The binder covered a surface of the head-tail connector protein from an unclassified Mesorhizobium, made up of an alanine-rich helix, a proline-rich loop and a segment near the C-terminus. It was a 63-residue minibinder, and its first helix supplied most of the contacts. All structures and shifts in affinity described here came from computation, and none was checked by experiment.

Target sequence: MNVVVITPPSPVVSLNEAKARLNVDFDDDNSLITALIAAVQGNIDGPAGWLGRSIGVQTLEMRRASFCGFNDFHHHEGECISLRCPPVKQIVSVKYFDADGVDTTADDTSYRIVGEDQLAPVYGQRWPTARLDHDSVRIRYIAGYDAVPEPIKAAIMLHVGHLYANREAVAFGDLVTELPLGSQYLLSPYRRW

Starting binder: SEREAARAANFFNFLAASGELEEIGKDKKLAKILLSYYRKYRDDLDFLSEEAREALERILRRN

This is the structural model for those sequences.
């Protein structure tokens, strides 16, 4: 099961917000701080991120061989599909190859989002039959927060502050290191397994 | 690793989407860091957007 980023998010912490939290009132390090914000968010946001959530609003696509046989955990009608990186805002499209290999778009009134991360057929309906093939089913969706929770923003700014305080080490090492313990505490209520 | 490469791609993609990647690349010290990071994962950057890739290649040609 693959999830790819179609449209990446923007940073959820502005340069001015970060500078205010760091008590930086000069402009010499603006490019560095901008890069640190992107590096810290990039470490936690989206399919590759530590958090298992979409923080910034982004467009994702889940790709799978079929609608059915996803796993044996669908005890409700056997048709829920768990979308990675919630919160899911909306479904852009559900596409699949039919039995003849024709790329087909499922009717957007035939499915709905349940909770923050489940895609299900409307009550009483079933998923179409898709050809069992590599990436036959492609679910494109928008995920992320309209208003990013303050603890997530605080965790980002805390990590940026740690990297900024050690900026000579950043020049000689990776831009992204392990999350500071304080950032882990702030993020843990939001983490998805 | 693949996960590290994907996170590197996130970093470059975020900067490109916000329009900041080429601007940051004009700073000589940061350009060296960006290009070192890009080269480290270049063969594994499947998730890199076209916009980010084009910006990085322009930065690379300047340096």
């Amino acid at each position: 099961m693959n999830v790819v980023v179609i449209t990446p998010p923007s940073p959820v912490v502005s340069l001015n917000e970060a500078k205010a939290r760091l008590n930086v009132d000069f402009d010499d390090d603006n490019s560095l701080i901008t890069a640190l914000i992107a590096a810290v968010q990039g470490n936690i946001d989206g399919p590759a991120g530590w958090l298992g959530r979409s923080i910034g609003v982004q467009t994702l696509e889940m790709r799978r061989a079929s609608f059915c046989g996803f796993n044996d955990f669908h005890h409700h009608e056997g048709e829920c599909i768990s979308l990675r990186c919630p919160p899911v805002k909306q479904i852009v499209s559900v596409k699949y190859f039919d039995a003849d290999g024709v790329d087909t778009t499922a009717d957007d009134t035939s499915y709905r989002i349940v909770g923050e991360d489940q895609l299900a057929p409307v009550y009483g309906q079933r998923w179409p039959t898709a050809r069992l093939d590599h990436d036959s089913v492609r679910i494109r969706y928008i995920a992320g927060y309209d208003a990013v929770p303050e603890p997530i923003k605080a965790a980002i700014m805390l990590h940026v502050g740690h990297l900024y305080a050690n900026r000579e080490a950043v020049a000689f090492g990776d831009l992204v290191t392990e999350l500071p313990l304080g950032s882990q505490y702030l993020l843990s209520p939001y983490r998805r397994w | 690793s693949e996960r590290e490469a994907a996170r590197a791609a996130n970093f470059f993609n975020f900067l490109a989407a916000s329009g900041e990647l080429e601007e940051i690349g004009k700073d000589k010290k940061l350009a060296k860091i960006l290009l070192s990071y890009y080269r480290k994962y270049r063969d594994d950057l499947d998730f890199l957007s076209e916009e980010a890739r084009e910006a990085l290649e322009r930065i690379l040609r300047r340096n």

Each candidate was made from, and compared with, the best design so far, called the parent.

## Candidate 1: position 11

Phe11→Gly, in the binder's first helix, sharply lowered predicted affinity. The phenyl ring had rested on the target's Ala35, Ala38, Ala39 and Leu175, and without it no reliable complex could be modelled. Glycine probably left this nonpolar patch uncovered, and may also have loosened the helix.

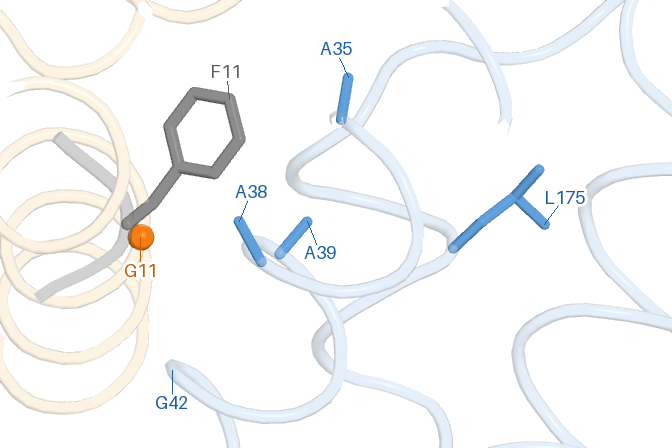
Phe11→Gly near the target's Ala35, Ala38, Ala39 and Leu175, with the old side chain gray, the new residue orange and the target's residues blue. The close-ups each come from a single predicted structure, whose polar contacts are dashed; the description keeps to bonds found in a majority of the models.

## Candidate 2: position 24

With Ile24→Gln, predicted affinity fell steeply. Isoleucine, in the second helix, had lain against the target's Ser31, Thr34 and Ala35, whereas the variant had no dependable placement. A flexible polar amide was presumably a poor substitute for branched hydrocarbon on these small side chains.

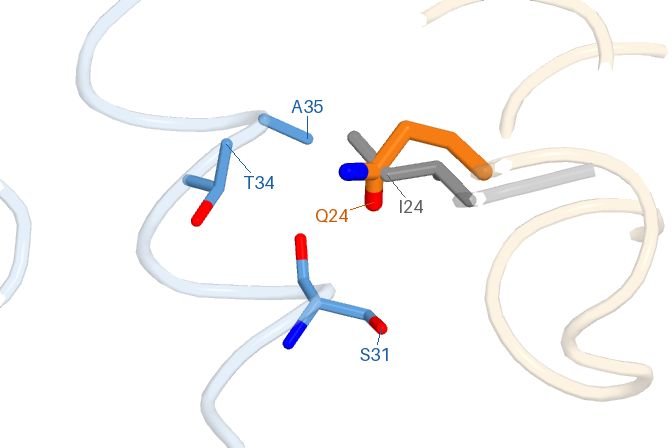
Ile24→Gln beside the target's Ser31, Thr34 and Ala35.

## Candidate 3: position 17

Ala17→His raised predicted affinity greatly. The first-helix alanine had only grazed the target's Pro8 and Pro9, while histidine packed against Pro8. Flat aromatic rings often pair well with proline, which may explain the gain. This candidate became the parent.

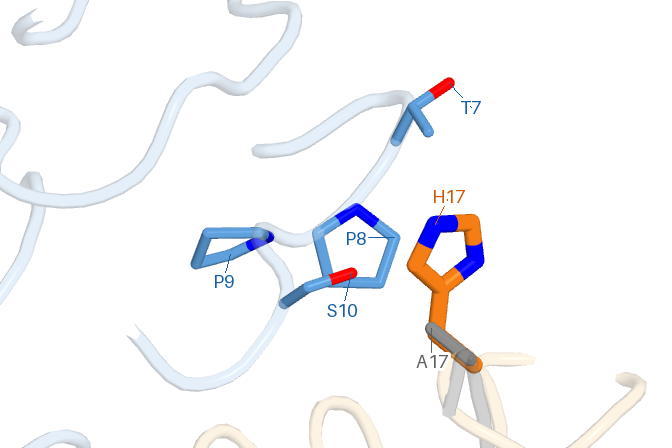
Ala17→His beside the target's loop from Thr7 to Ser10.

## Candidate 4: position 11

Phe11→Tyr brought a large fall in predicted affinity. No credible bound arrangement emerged, although the only addition was a hydroxyl. The target's Ala35, Ala38, Ala39 and Leu175 offered no polar side chain to pair with it, and may have left it no room.

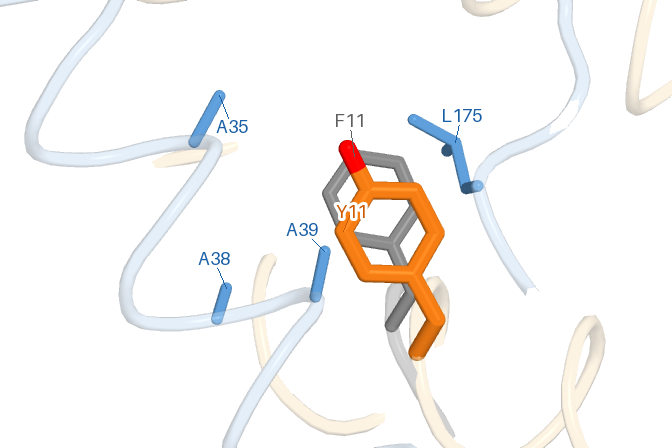
Phe11→Tyr among the target's Ala35, Ala38, Ala39 and Leu175.

## Candidate 5: position 17

Predicted affinity dropped heavily with His17→Gly. The ring that had met the target's Pro8 was gone, and the complex could not be modelled with confidence. Lost packing and a more flexible helix were both plausible causes.

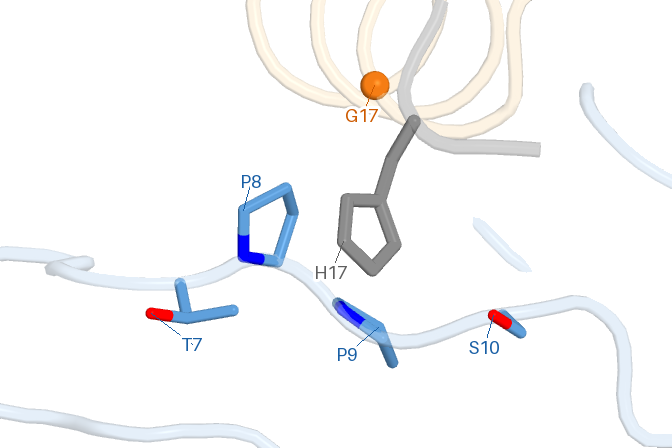
His17→Gly next to the target's Thr7, Pro8, Pro9 and Ser10.

## Candidate 6: position 10

Asn10→Ser reduced predicted affinity by a wide margin. From the first helix, asparagine had hydrogen-bonded to the target's backbone at Gly42 and Asp45. Serine, apparently too short to do the same, merely brushed Gly42. The binder's Phe11 and Tyr37 gained contact with the target's Phe172, but Arg7 stopped packing on the target's Asn43, and Phe11 on Ala35.

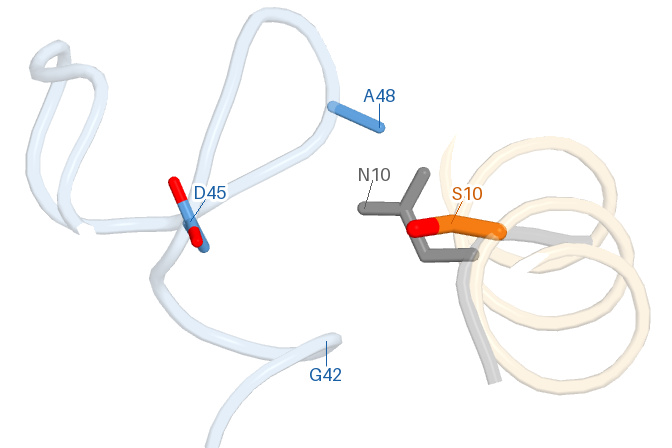
Asn10→Ser near the target's Gly42, Asp45 and Ala48.

## Candidate 7: position 17

His17→Asp left predicted affinity far below the parent's, with no trustworthy model of the complex. A short, charged carboxylate probably could not replace the flat face that histidine had presented to the target's Pro8.

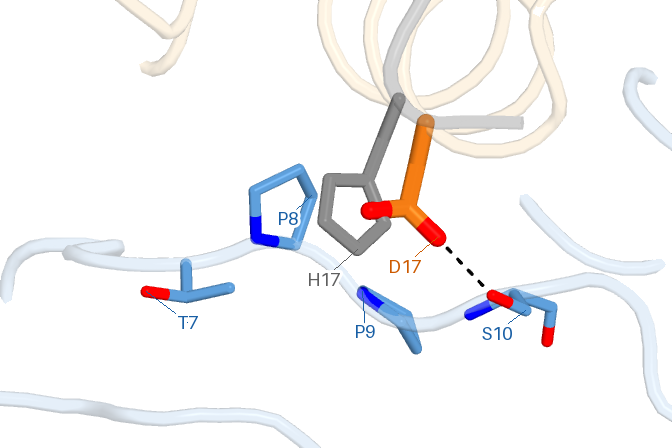
His17→Asp facing the target's Thr7, Pro8, Pro9 and Ser10.

## Candidate 8: position 10

After Asn10→His, predicted affinity fell markedly, and the binder's placement became uncertain. Histidine can form hydrogen bonds, but its bulkier ring probably could not match asparagine's fit to the target's backbone at Gly42 and Asp45. Together with serine, it suggested a need for the amide's particular reach and shape.

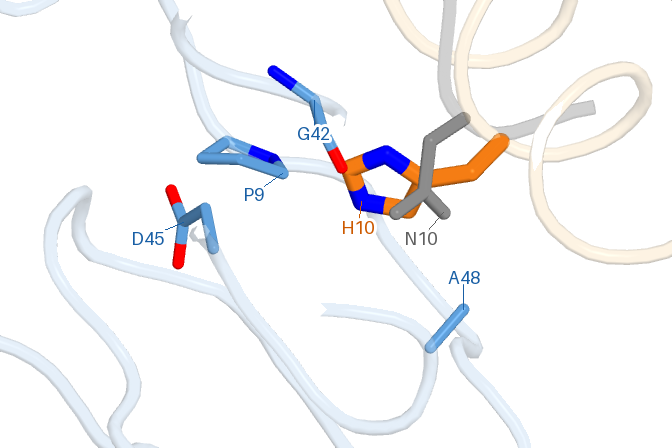
Asn10→His near the target's Pro9, Gly42, Asp45 and Ala48.

## Candidate 9: position 17

His17→Tyr lowered predicted affinity, though less severely than glycine or aspartate had. Tyrosine kept the packing on the target's Pro8 and also reached Thr7, while the binder's Asn13 lost its contact with Pro8. A ring seemed to suit the site, but the larger one may have crowded its neighbor.

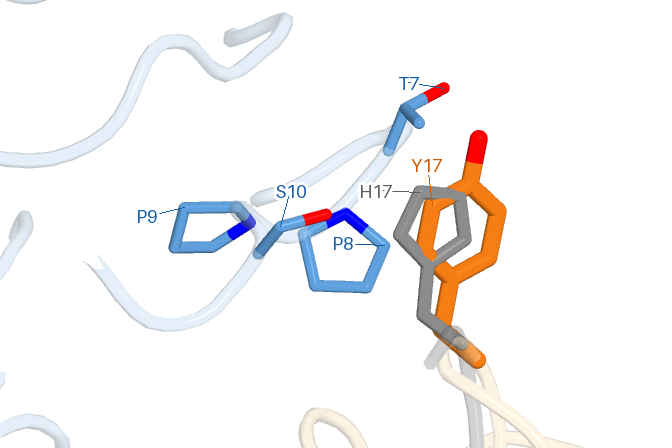
Histidine and tyrosine at binder position 17, beside the target's Thr7 to Ser10.

## Candidate 10: positions 11, 20, 24 and 33

Phe11→His, Glu20→Thr, Ile24→Leu and Ile33→Thr together caused a steep fall in predicted affinity. In the parent, Phe11 had covered the target's alanine patch, Glu20 and Ile24 had packed from the second helix on Thr34, and Ile33 had skimmed Val170 and Gly173 from the third. The variant gave no reliable complex. A more polar ring at position 11 was a reasonable suspect, but no replacement could be singled out.

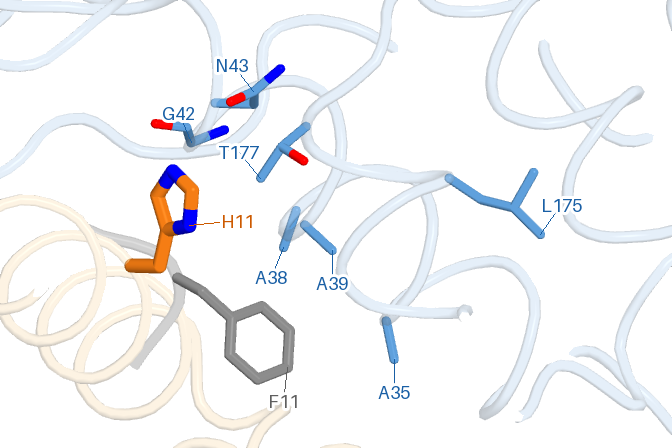
Phe11→His with the target's Ala35, Ala38, Ala39, Gly42, Asn43, Leu175 and Thr177.

## Candidate 11: position 14

Phe14→Lys sent predicted affinity sharply down. The first-helix ring had bridged the target's Pro8 and Pro9 and its Gln41, Gly42 and Asp45. Lysine yielded no convincing placement, perhaps because its charge was costly to enclose there, even with Asp45 nearby.

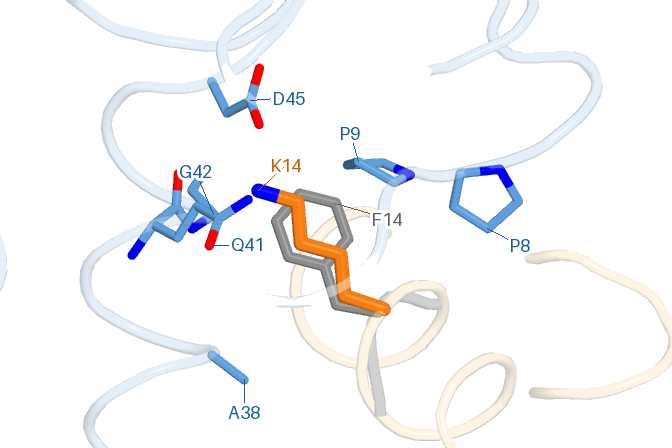
Phe14→Lys, overlaid on the parent's pose, near the target's Pro8, Pro9, Ala38, Gln41, Gly42 and Asp45.

## Candidate 12: position 14

Predicted affinity rose with Phe14→Gln. Glutamine gave up the ring's broad contacts and packed on the target's Ala38, while the binder's Phe11 and Tyr37 gained packing on the target's Phe172. A smaller, uncharged side chain may have let the binder settle differently. The contacts did not fully explain the rise, since Phe172 had also been engaged with Asn10→Ser. This candidate became the parent.

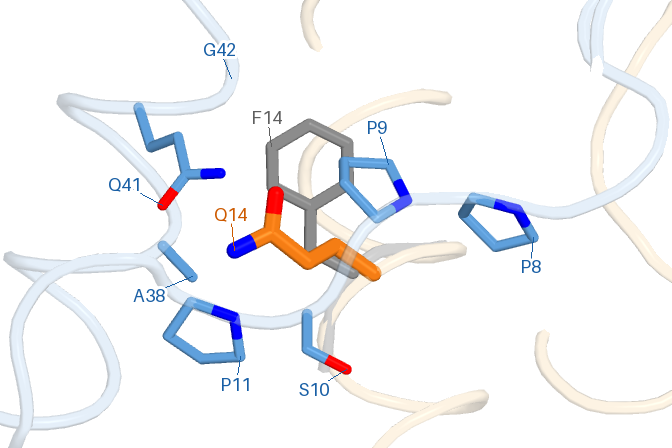
Phe14→Gln near the target's Pro8 to Pro11, Ala38, Gln41 and Gly42.

## Candidate 13: positions 4, 11, 15 and 37

Combining Glu4→Lys, Phe11→Arg, Leu15→Ile and Tyr37→Trp cut predicted affinity severely. Glu4 had packed on the target's Val176, Phe11 on the alanines and Phe172, Leu15 on Ala38, and the third-helix Tyr37 on Phe172 and Gly173. No dependable complex was obtained. Arginine would have brought charge to a nonpolar patch, but its effect could not be separated from the others.

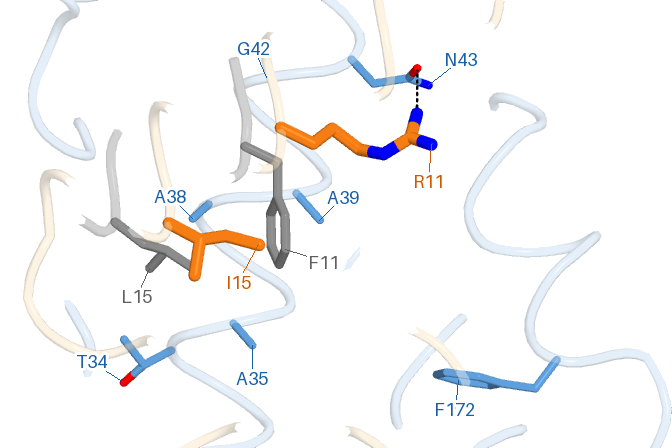
Phe11→Arg and Leu15→Ile near the target's Thr34, Ala35, Ala38, Ala39 and Phe172.

## Candidate 14: position 47

Phe47→Ser left predicted affinity about level. The phenylalanine, in a binder loop, had only just reached the target's Val4, and serine made no lasting contact. This peripheral ring apparently contributed little, and the parent was retained.

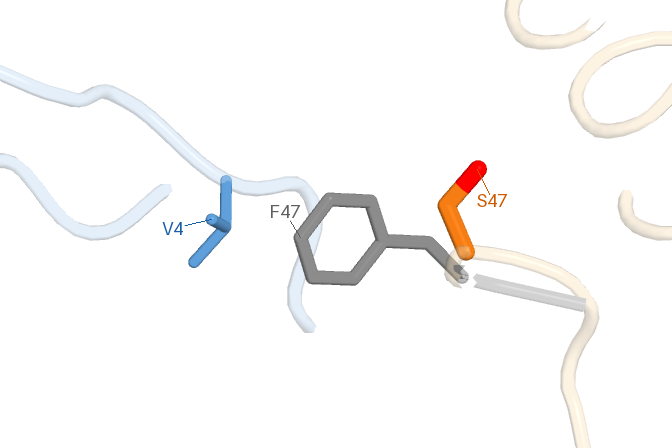
Phe47→Ser near the target's Val4.

## Candidate 15: position 24

Predicted affinity held roughly steady with Ile24→Val. Valine still packed on the target's Ser31 and Thr34, though no longer on Ala35. Set against glutamine, this suggested that branched, nonpolar character mattered more than length. The parent stayed the same.

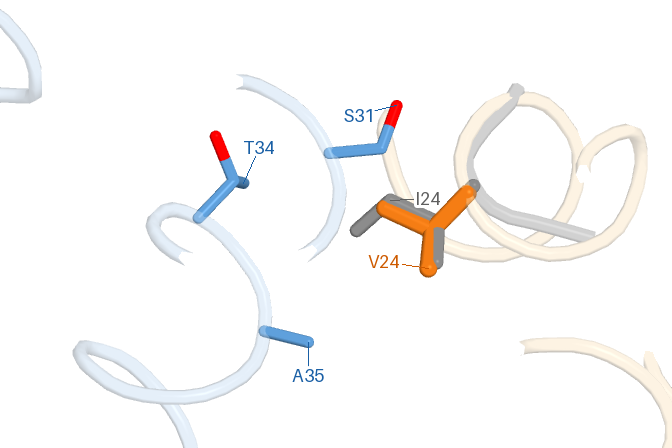
Ile24→Val against the target's Ser31, Thr34 and Ala35.

## Candidate 16: positions 24, 29, 30 and 33

Ile24→Val, Lys29→Arg, Leu30→Val and Ile33→Leu jointly raised predicted affinity. In the third helix, Lys29 had made no steady contact, whereas arginine formed a salt bridge with the target's Asp29 and a hydrogen bond to the backbone of Asp28, despite lying near the like-charged Arg167. Val24 again met the target's Ser31 and Thr34, Val30 kept the packing on Ser31 and Leu32, and Leu33 kept that on Phe172.

Elsewhere, the binder's Lys40 regained a salt bridge with the target's Asp174, and Arg7 lost its hydrogen bond to the target's Asn43. The new polar contacts were a plausible source of the rise, but only Ile24→Val had been tried alone, with little effect. All four replacements were kept.

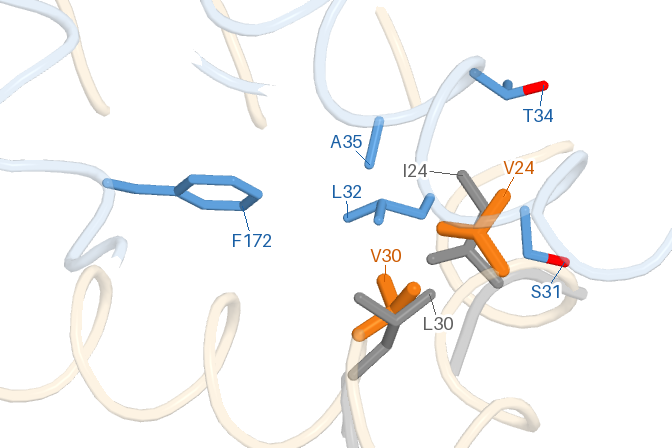
Ile24→Val and Leu30→Val near the target's Ser31, Leu32, Thr34, Ala35 and Phe172.

## The resulting design

Candidate 16 was the best overall, with a confidently modelled interface and a predicted affinity far above the starting binder's. It carried Phe14→Gln, Ala17→His, Ile24→Val, Lys29→Arg, Leu30→Val and Ile33→Leu. In this complex, Gln14 packed on the target's Pro9.

Final binder: SEREAARAANFFNQLAHSGELEEVGKDKRVAKLLLSYYRKYRDDLDFLSEEAREALERILRRN

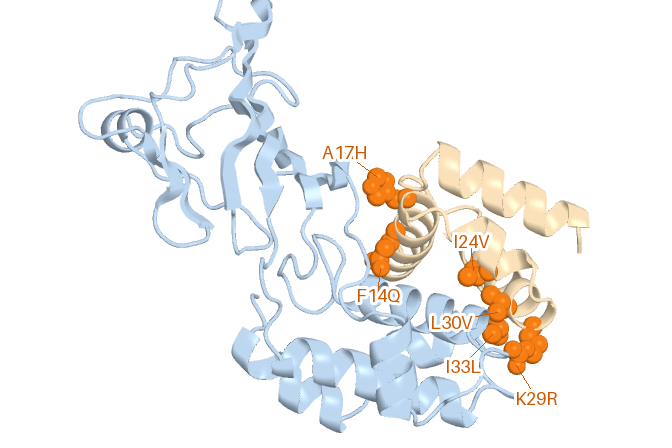
The whole final complex, with the target pale blue, the binder pale orange and side chains that differ from the start as orange spheres.

## What the target favored

The predictions favored a first helix with phenylalanine at position 11 over the target's alanine patch, asparagine at 10 against the backbone of Gly42 and Asp45, and histidine at 17 on Pro8. They preferred glutamine at 14 to the original ring, accepted isoleucine or valine at 24, and showed little preference between the residues tried at 47. Arginine at 29 near the target's Asp29, with aliphatic side chains at 30 and 33, was favored only as part of a group.

They argued against glycine or tyrosine at 11, serine or histidine at 10, lysine at 14, glutamine at 24, and alanine, glycine, aspartate or, less strongly, tyrosine at 17.